Researcher: Which surface of the target does this nanobody cover?

Modeller: A patch of strands and loops on the VWFD domain of mouse zonadhesin, with hydrophobic side chains, exposed backbone and several charged residues. All structures and binding outcomes here come from computation, not measurement.

Researcher: The target sequence is: ERCTIFGDPYYLTFDGFTYHFLGRMNYYLIKTVDKLPRGIEPLIMEGRNKISPKGSSTLHEVTTIVYGYKIQLQEELVVLVNDEKVAVPYNPNEHLRVMLRAQRLLLVTDFEMVLDFDGKHSAVISLPTTYRGLTRGLCGNYDRDQSNELMLPSGVLTSNVHVFGNSWEVKAQHAF

The starting nanobody is: EVQLVESGGGLVQAGGSLRLSCVASGITVEESYLAWYRQPPGNERDWVATIYNEYTRYADSVKGRFTVSRDNAKNTLYLQMNSLEPEDTATYYCWDVFNSIWGQGTLVTVSS

Here is the predicted structure of the unmutated complex.
């Protein structure tokens, strides 16, 4: 299944639910639940939005945390790994790689996750059905049920897109 | 302020063992996404092992020989390295993925 981020911005979730959220911060697109079945890789993806001079918001950067790597796919096809710019293709091991294909950045993992970012403001995230019910964030919970798509980190449901979207903001620090 | 301080490096014969420690402050290792990396002389840093929640992962080159773990009461990350080979010679770093903080590193030299 796919989650798509496009425009200013619209989110099309893994469950086919489309909504418009004008957030201007960094948000969890995907954050896997804390208790995962054996063999399922923990995955965190963050979408950083940027406000334009006209006041609209667009996706500027997608950050993926997987296999102990922090991989940022940015505007103008720039790639950072662990905060350092790297050349593409980037092939650190057999678990993940980053490549440039048809003017789009692709991050591919060995568990069939694909992040496709155009280097401008559109991203497509493919995630296998082994992740059903195991994701949270702006891409939804991946459970084939659109009626519970807008779930807060607490597990509480809302019908308010702004409450939902803002609840998934990534805090600047994970420190005390 | 987040700090990570590695220790336990040294000179060891091939086939030997070492345990590296990474003491954390400013974070709780139990709630953190932490990794070990290593930098062989004259080379880039290479991923070695990761621990997050209940999940551990290892680079293929160390799988079966190295074990990552933590002691939440001591706020410390460990890397147990067994069956060491000369190719394991490197400066070893712990890495806090969420905060983008490296430790200063600890040197491991494996002699044949």
């Amino acid at each position: 299944e796919r989650c798509t981020i496009f425009g200013d911005p619209y989110y099309l979730t893994f469950d086919g639910f489309t909504y418009h959220f004008l957030g201007r911060m960094n948000y969890y697109l995907i954050k896997t639940v804390d208790k995962l079945p054996r063999g399922i890789e923990p995955l965190i993806m963050e979408g950083r939005n940027k406000i334009s001079p006209k006041g609209s918001s667009t996706l500027h950067e997608v950050t993926t945390i997987v296999y102990g790597y922090k991989i940022q796919l940015q505007e103008e096809l720039v790639v950072l790994v662990n905060d350092e710019k790297v050349a593409v293709p980037y092939n650190p091991n057999e678990h993940l790689r980053v490549m440039l294909r048809a003017q789009r950045l692709l991050l591919v993992t060995d568990f069939e996750m694909v992040l496709d970012f155009d280097g401008k403001h559109s991203a497509v995230i493919s995630l296998p059905t082994t992740y059903r019910g195991l994701t949270r964030g702006l891409c939804g919970n991946y459970d084939r049920d659109q009626s519970n798509e807008l779930m807060l980190p607490s597990g509480v449901l809302t019908s308010n897109v702004h409450v939902f979207g803002n609840s998934w903001e990534v805090k600047a620090q994970h420190a005390f | 302020e987040v700090q990570l301080v590695e220790s336990g490096g040294g000179l060891v014969q091939a086939g030997g063992s070492l345990r590296l420690s990474c003491v954390a402050s400013g974070i709780t290792v139990e709630e953190s996404y932490l990794a070990w990396y290593r930098q062989p002389p004259g080379n880039e840093r290479d991923w070695v092992a990761t621990i997050y929640n209940e999940y551990t992962r290892y680079a293929d080159s160390v799988k079966g020989r190295f074990t990552v773990s933590r002691d939440n009461a001591k706020n410390t990350l460990y890397l147990q390295m067994n069956s060491l080979e000369p190719e394991d010679t490197a400066t070893y770093y712990c890495w806090d993925v969420f905060n983008s903080i490296w430790g200063q590193g600890t040197l491991v030299t494996v002699s044949s």

Numbering runs sequentially along each chain, not by an antibody scheme. How does changing the binder's tyrosine 33 to tryptophan affect the bound state?

Modeller: It is predicted to be greatly destabilised. In CDR1, Tyr33 rests against target Ile65 and Gly68 and hydrogen-bonds to the backbone of Tyr67 and Gly68. The variant has no reliable modelled placement, so contacts cannot explain the loss. The start remains the running best.

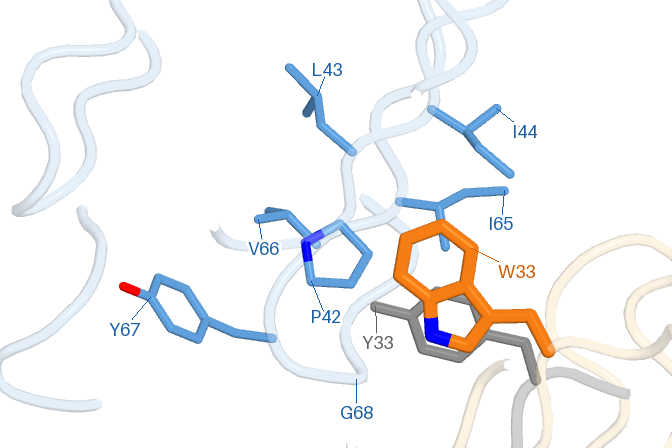
Tyrosine 33 to tryptophan, old side chain gray and new orange, with target Ile65, Tyr67 and Gly68 in blue. The close-ups each come from a single predicted structure, whose polar contacts are dashed; a bond that most other predictions lack is treated as absent in the text.

Researcher: Rate asparagine 53 to glutamate with phenylalanine 98 to leucine as positive, negative or null for affinity.

Modeller: Null, most likely, by the prediction, so neither is kept. In CDR2, Asn53 only grazes target Asp34, while glutamate puts a like charge beside it. In CDR3, leucine keeps Phe98's contact with target Ile65 but loses Ile44 and His174. Binder Thr50 also loses its hydrogen bonds to the target backbone. The contacts do not explain why this costs so little.

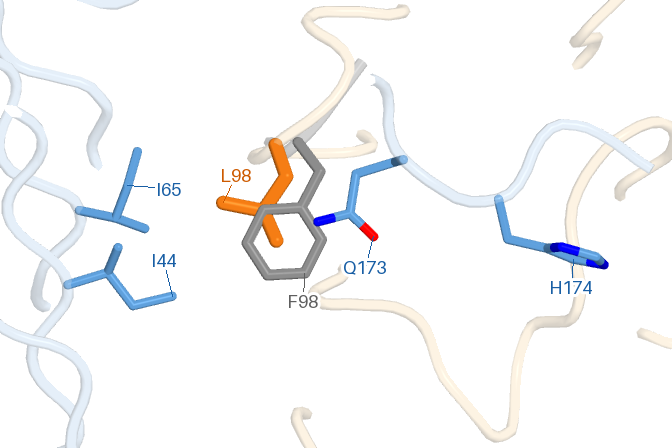
Phenylalanine 98 to leucine, with target Ile44, Ile65 and His174.

Researcher: Categorise isoleucine 27 to methionine with phenylalanine 98 to arginine: affinity-enhancing, affinity-reducing or affinity-neutral.

Modeller: Affinity-enhancing, as modelled, and this becomes the running best. Arg98 still lies against target Ile65 and trades Ile44 and His174 for a salt bridge with Glu46. In CDR1, position 27 loses contact with target Ala175, and Gly26 loses its backbone bond to target Phe176. Arginine's hydrocarbon stem and charged tip plausibly suit a hydrophobic spot beside an acid, though the two substitutions are not separated.

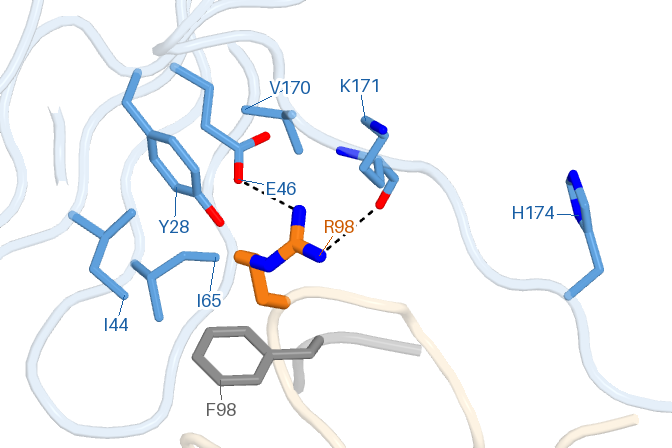
Phenylalanine 98 to arginine, with target Ile44, Glu46 and Ile65.

Researcher: Does the variant with arginine 57 to glutamine and isoleucine 101 to tryptophan hold on more tightly?

Modeller: Seemingly not; its predicted grip stays similar, and neither is kept. Gln57 in CDR2 retains contact with target Tyr67 but gives up the salt bridge to Glu41. Trp101 in CDR3 reaches target Gln173, where isoleucine has no stable partner. Gains and losses may cancel.

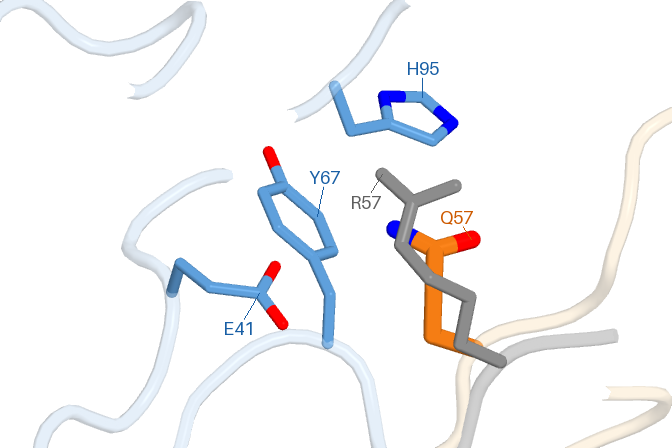
Arginine 57 to glutamine, with target Glu41 and Tyr67.

Researcher: How would you characterise the impact of tyrosine 33 to asparagine with asparagine 53 to tyrosine on the bound state?

Modeller: The modelled complex is strongly destabilised, so the running best stands. Asn33 hardly reaches target Ile65 and Gly68 and lacks tyrosine's bonds to the backbone. Tyr53 touches target Asp34 without the hydrogen bond that Asn53 makes in the running best. I suspect the lost ring at 33, but either substitution could contribute.

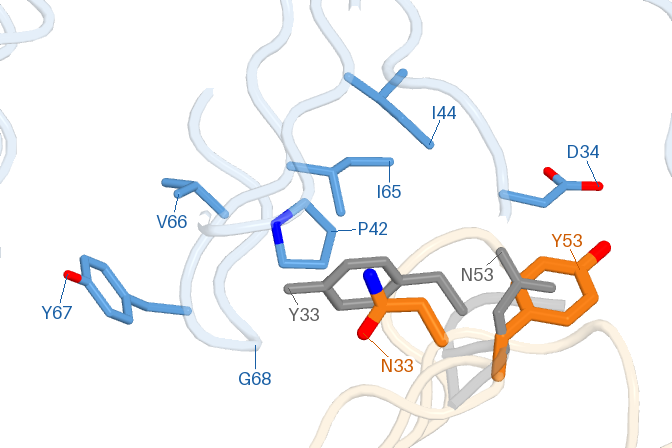
Tyrosine 33 to asparagine and asparagine 53 to tyrosine, with target Asp34, Ile65 and Gly68.

Researcher: Is glutamate 31 to aspartate positive, negative or null for affinity?

Modeller: Most likely null, as computed, and it is not kept. Neither side chain at this CDR1 position makes lasting contact with the target, which probably explains the indifference.

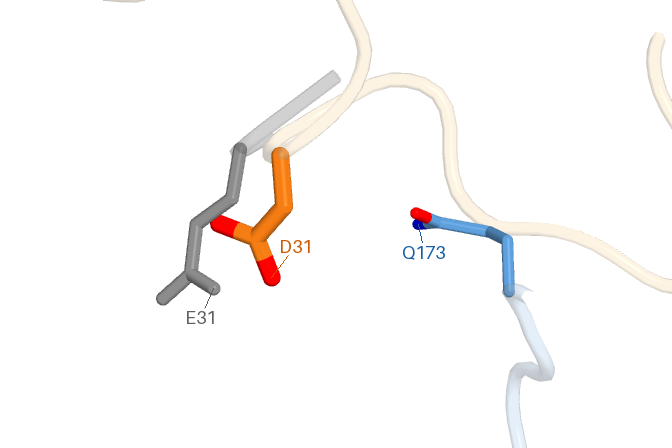
Glutamate 31 to aspartate, with target Gln173.

Researcher: Categorise tyrosine 52 to histidine with tyrosine 55 to phenylalanine.

Modeller: Sharply affinity-reducing in the prediction, so both are dropped. These CDR2 residues still touch target Pro42, but Phe55 lacks the hydroxyl that bonds to target Glu41, and histidine offers proline a smaller, more polar ring. Either could matter.

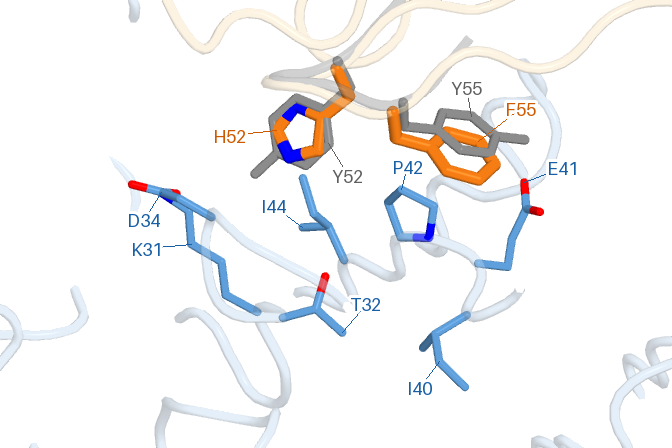
Tyrosine 52 to histidine and tyrosine 55 to phenylalanine, with target Glu41 and Pro42.

Researcher: Does the variant with asparagine 53 to glutamate and arginine 98 to leucine hold on more tightly?

Modeller: Seemingly not; its predicted grip loosens greatly, and it is set aside. Leu98 contacts target Ile44 and Ile65 but cannot form the salt bridge to Glu46. Glu53 replaces a hydrogen bond to target Asp34 with like charges side by side. These same residues are neutral against the start, but here they displace polar interactions that the start lacks.

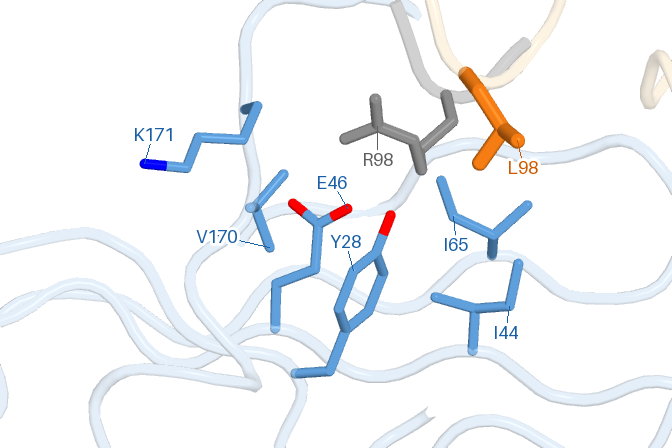
Arginine 98 to leucine, with target Ile44, Glu46 and Ile65.

Researcher: What does asparagine 53 to glutamate alone do to the bound state?

Modeller: It is predicted to destabilise it, and is not kept. Glu53 touches target Asp34 but loses the hydrogen bond, and the two acids presumably repel. The drop is smaller than with Leu98 included, which suggests that Arg98 contributes in its own right.

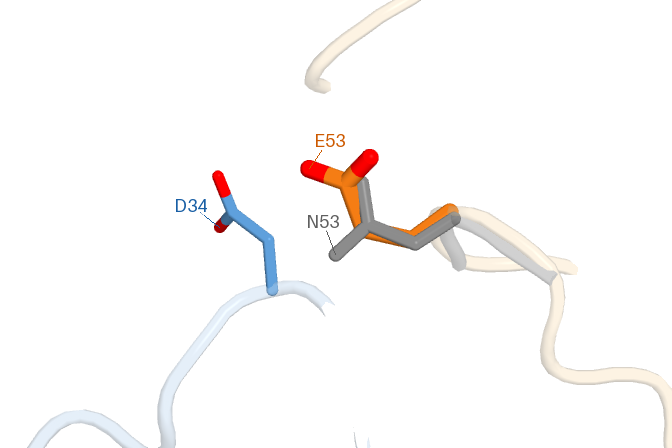
Asparagine 53 to glutamate, with target Asp34.

Researcher: Rate asparagine 53 to tyrosine with arginine 57 to lysine for affinity.

Modeller: Positive, most likely, by the prediction, making this the running best. Tyr53 lies against target Asp34 without asparagine's hydrogen bond. Lys57 keeps target Tyr67 and adds His95, but shows no salt bridge to Glu41 in this model. With two polar interactions gone, the contacts do not readily explain the gain, and neither substitution can take sole credit.

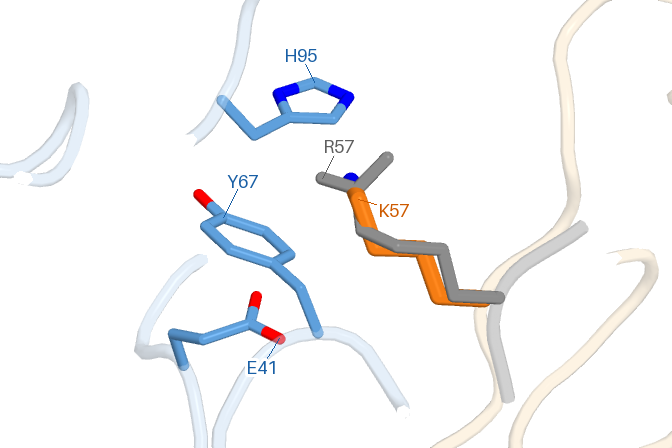
Arginine 57 to lysine, with target Glu41, Tyr67 and His95.

Researcher: Which category fits valine 97 to isoleucine with asparagine 99 to leucine?

Modeller: Strongly affinity-reducing, as modelled, so neither carries forward. In CDR3, Val97 fits against target Ile65, Gly68, Tyr69 and Lys70. Isoleucine loses Tyr69, and binder Tyr33 loses its hold on target Gly68. Position 99 has no persistent contact either way. The extra methyl group may disturb a snug fit, though Leu99 could also affect the loop.

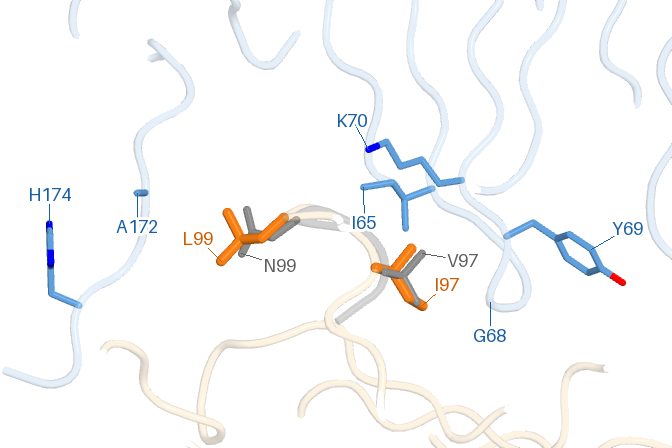
Valine 97 to isoleucine and asparagine 99 to leucine, with target Ile65, Gly68, Tyr69 and Lys70.

Researcher: Does the variant with tyrosine 33 to serine and serine 100 to arginine hold on more tightly?

Modeller: Seemingly not; its computed grip is far looser, and the running best stays. No dependable placement emerges, so I can only infer why. Serine is probably too short to replace Tyr33's contacts. In CDR3, Ser100 hydrogen-bonds to target Lys70 and Asp83, where arginine would bring bulk and a positive charge near the lysine.

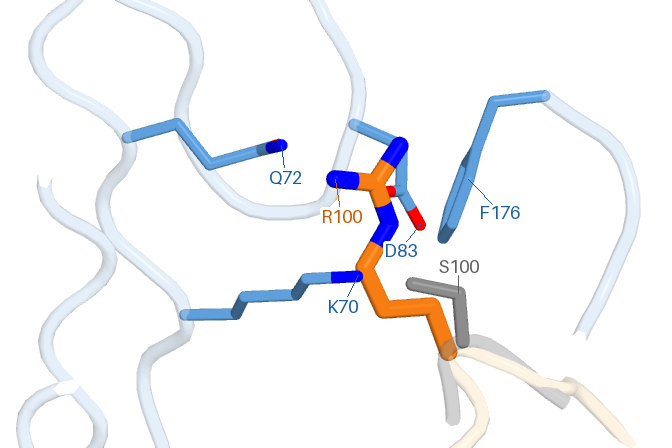
Serine 100 to arginine, laid onto the earlier design's pose, with target Lys70 and Asp83.

Researcher: How does tyrosine 33 to tryptophan affect the bound state of the present running best?

Modeller: It is predicted to be stabilised, and this variant becomes the running best. Trp33 gives up tyrosine's contacts with target Gly68, keeps Ile65 and the bond to Tyr67's backbone, and spreads onto Pro42, Ile44 and Val66. The binder's framework residues Tyr37 and Trp47 now press against target Gly68. The larger ring probably covers more hydrophobic surface. Since the same substitution fares so badly in the starting design, its effect apparently depends on one or more of the four substitutions kept since.

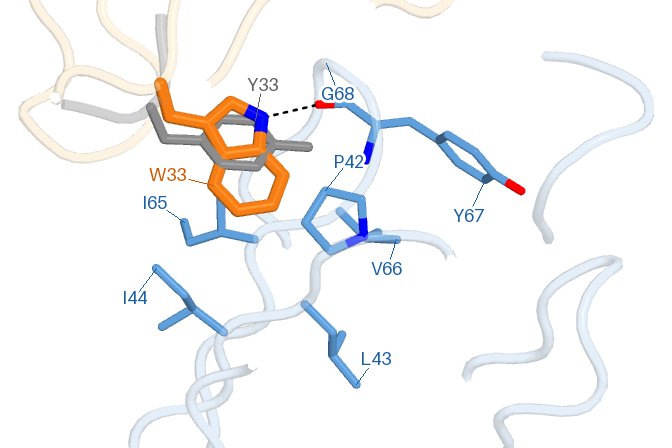
Tyrosine 33 to tryptophan, with target Pro42, Ile44, Ile65, Val66 and Tyr67.

Researcher: Rate threonine 50 to arginine for affinity.

Modeller: Negative, most likely, as computed, so it is dropped. Thr50 in CDR2 hydrogen-bonds to the backbone of target Tyr67 and Gly68. Arginine exchanges those bonds for wider contact and a salt bridge with target Glu41. In the running best, however, that acid already pairs with binder Tyr55 and Lys57, and both lose it. The new bridge seems merely to displace existing partners.

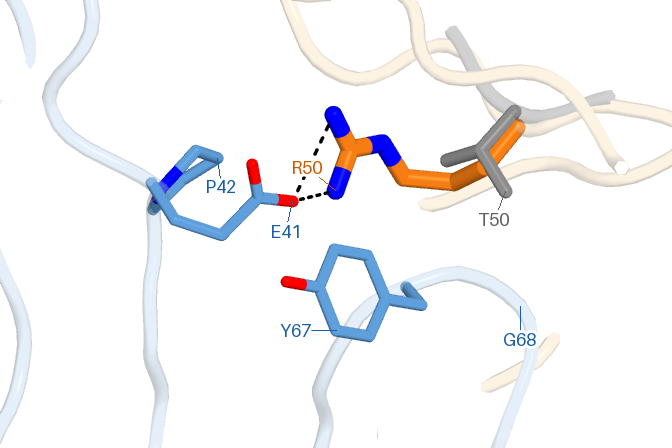
Threonine 50 to arginine, with target Glu41, Tyr67 and Gly68.

Researcher: Categorise glycine 26 to threonine with threonine 50 to isoleucine.

Modeller: Heavily affinity-reducing in the prediction; neither is kept. Thr26 in CDR1 settles against target Phe176, which glycine only brushes. Ile50 touches target Gly68 but has no hydroxyl to bond with the backbone. The binder shifts, and its Trp33 and Tyr37 also lose bonds to that backbone. This fits a need for Thr50's hydroxyl, although Thr26 may share the blame.

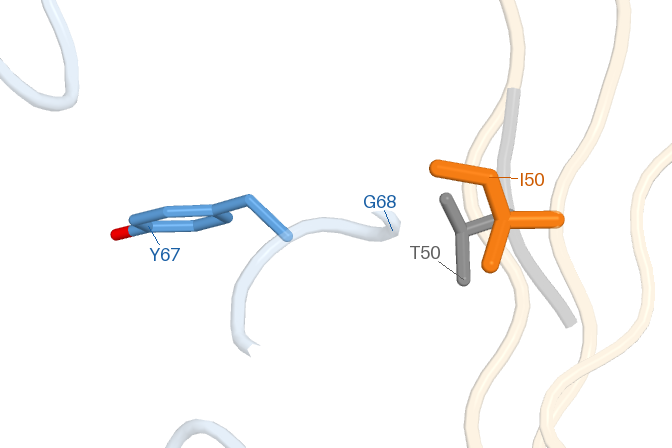
Threonine 50 to isoleucine, with target Tyr67 and Gly68.

Researcher: Does the tryptophan 33 to methionine variant hold on more tightly?

Modeller: Seemingly not; its predicted grip loosens greatly, so Trp33 stays. Methionine retains only target Ile65, losing Pro42, Ile44, Val66 and the bond to Tyr67. Binder Tyr37 and Trp47 lose contacts too. Hydrophobicity alone appears insufficient here.

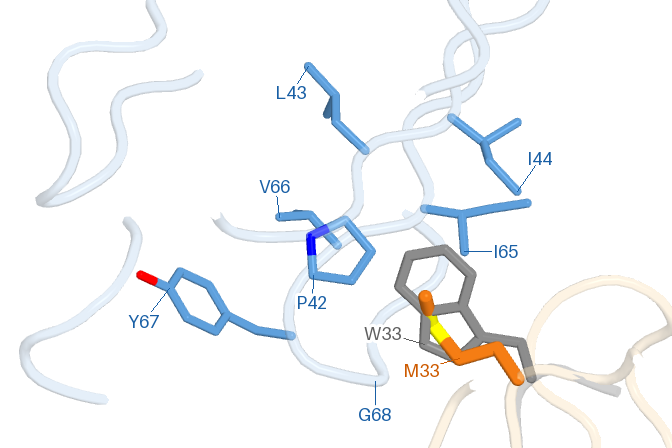
Tryptophan 33 to methionine, with target Pro42, Ile44, Ile65 and Tyr67.

Researcher: Which design is best overall?

Modeller: The one carrying Met27, Trp33, Tyr53, Lys57 and Arg98. It is predicted to bind far better than the start, with a confidently modelled interface. Its sequence is: EVQLVESGGGLVQAGGSLRLSCVASGMTVEESWLAWYRQPPGNERDWVATIYYEYTKYADSVKGRFTVSRDNAKNTLYLQMNSLEPEDTATYYCWDVRNSIWGQGTLVTVSS

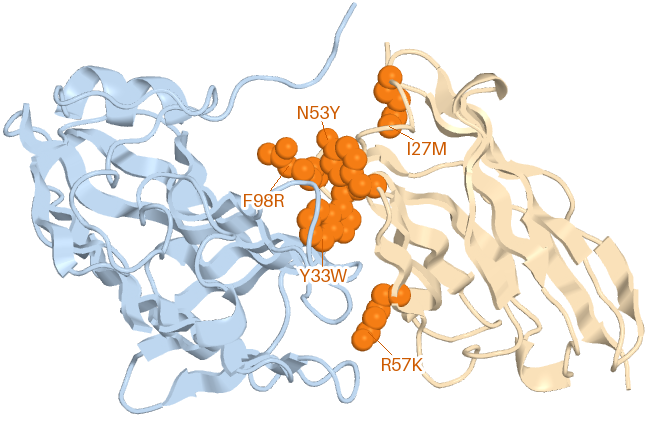
The whole final complex, target pale blue and binder pale orange, with side chains that differ from the start as orange spheres.

Researcher: What does this target want from a binder?

Modeller: The predictions favour a large aromatic hydrogen-bond donor at binder position 33, facing target Ile65 and the backbone of Tyr67. Tryptophan does best, though only in a suitable background. Around it, they favour retaining the binder's compact residues: Thr50 bonding to the backbone of target Tyr67 and Gly68, Val97 fitting beside target Tyr69, and Ser100 bonding to target Lys70 and Asp83. The evidence for those last two comes only from paired substitutions. Binder Tyr37, Trp47 and Trp95 add contacts but are never varied.

Near the target's acids, they favour binder Arg98 bridging to Glu46, Tyr55 and Lys57 at Glu41 with Tyr52 on neighbouring Pro42, and an uncharged residue at 53 beside Asp34. They disfavour glutamate at 53, small or flexible side chains at 33, leucine in place of Arg98, and larger residues at 50 that sacrifice the hydrogen bonds to the target's backbone.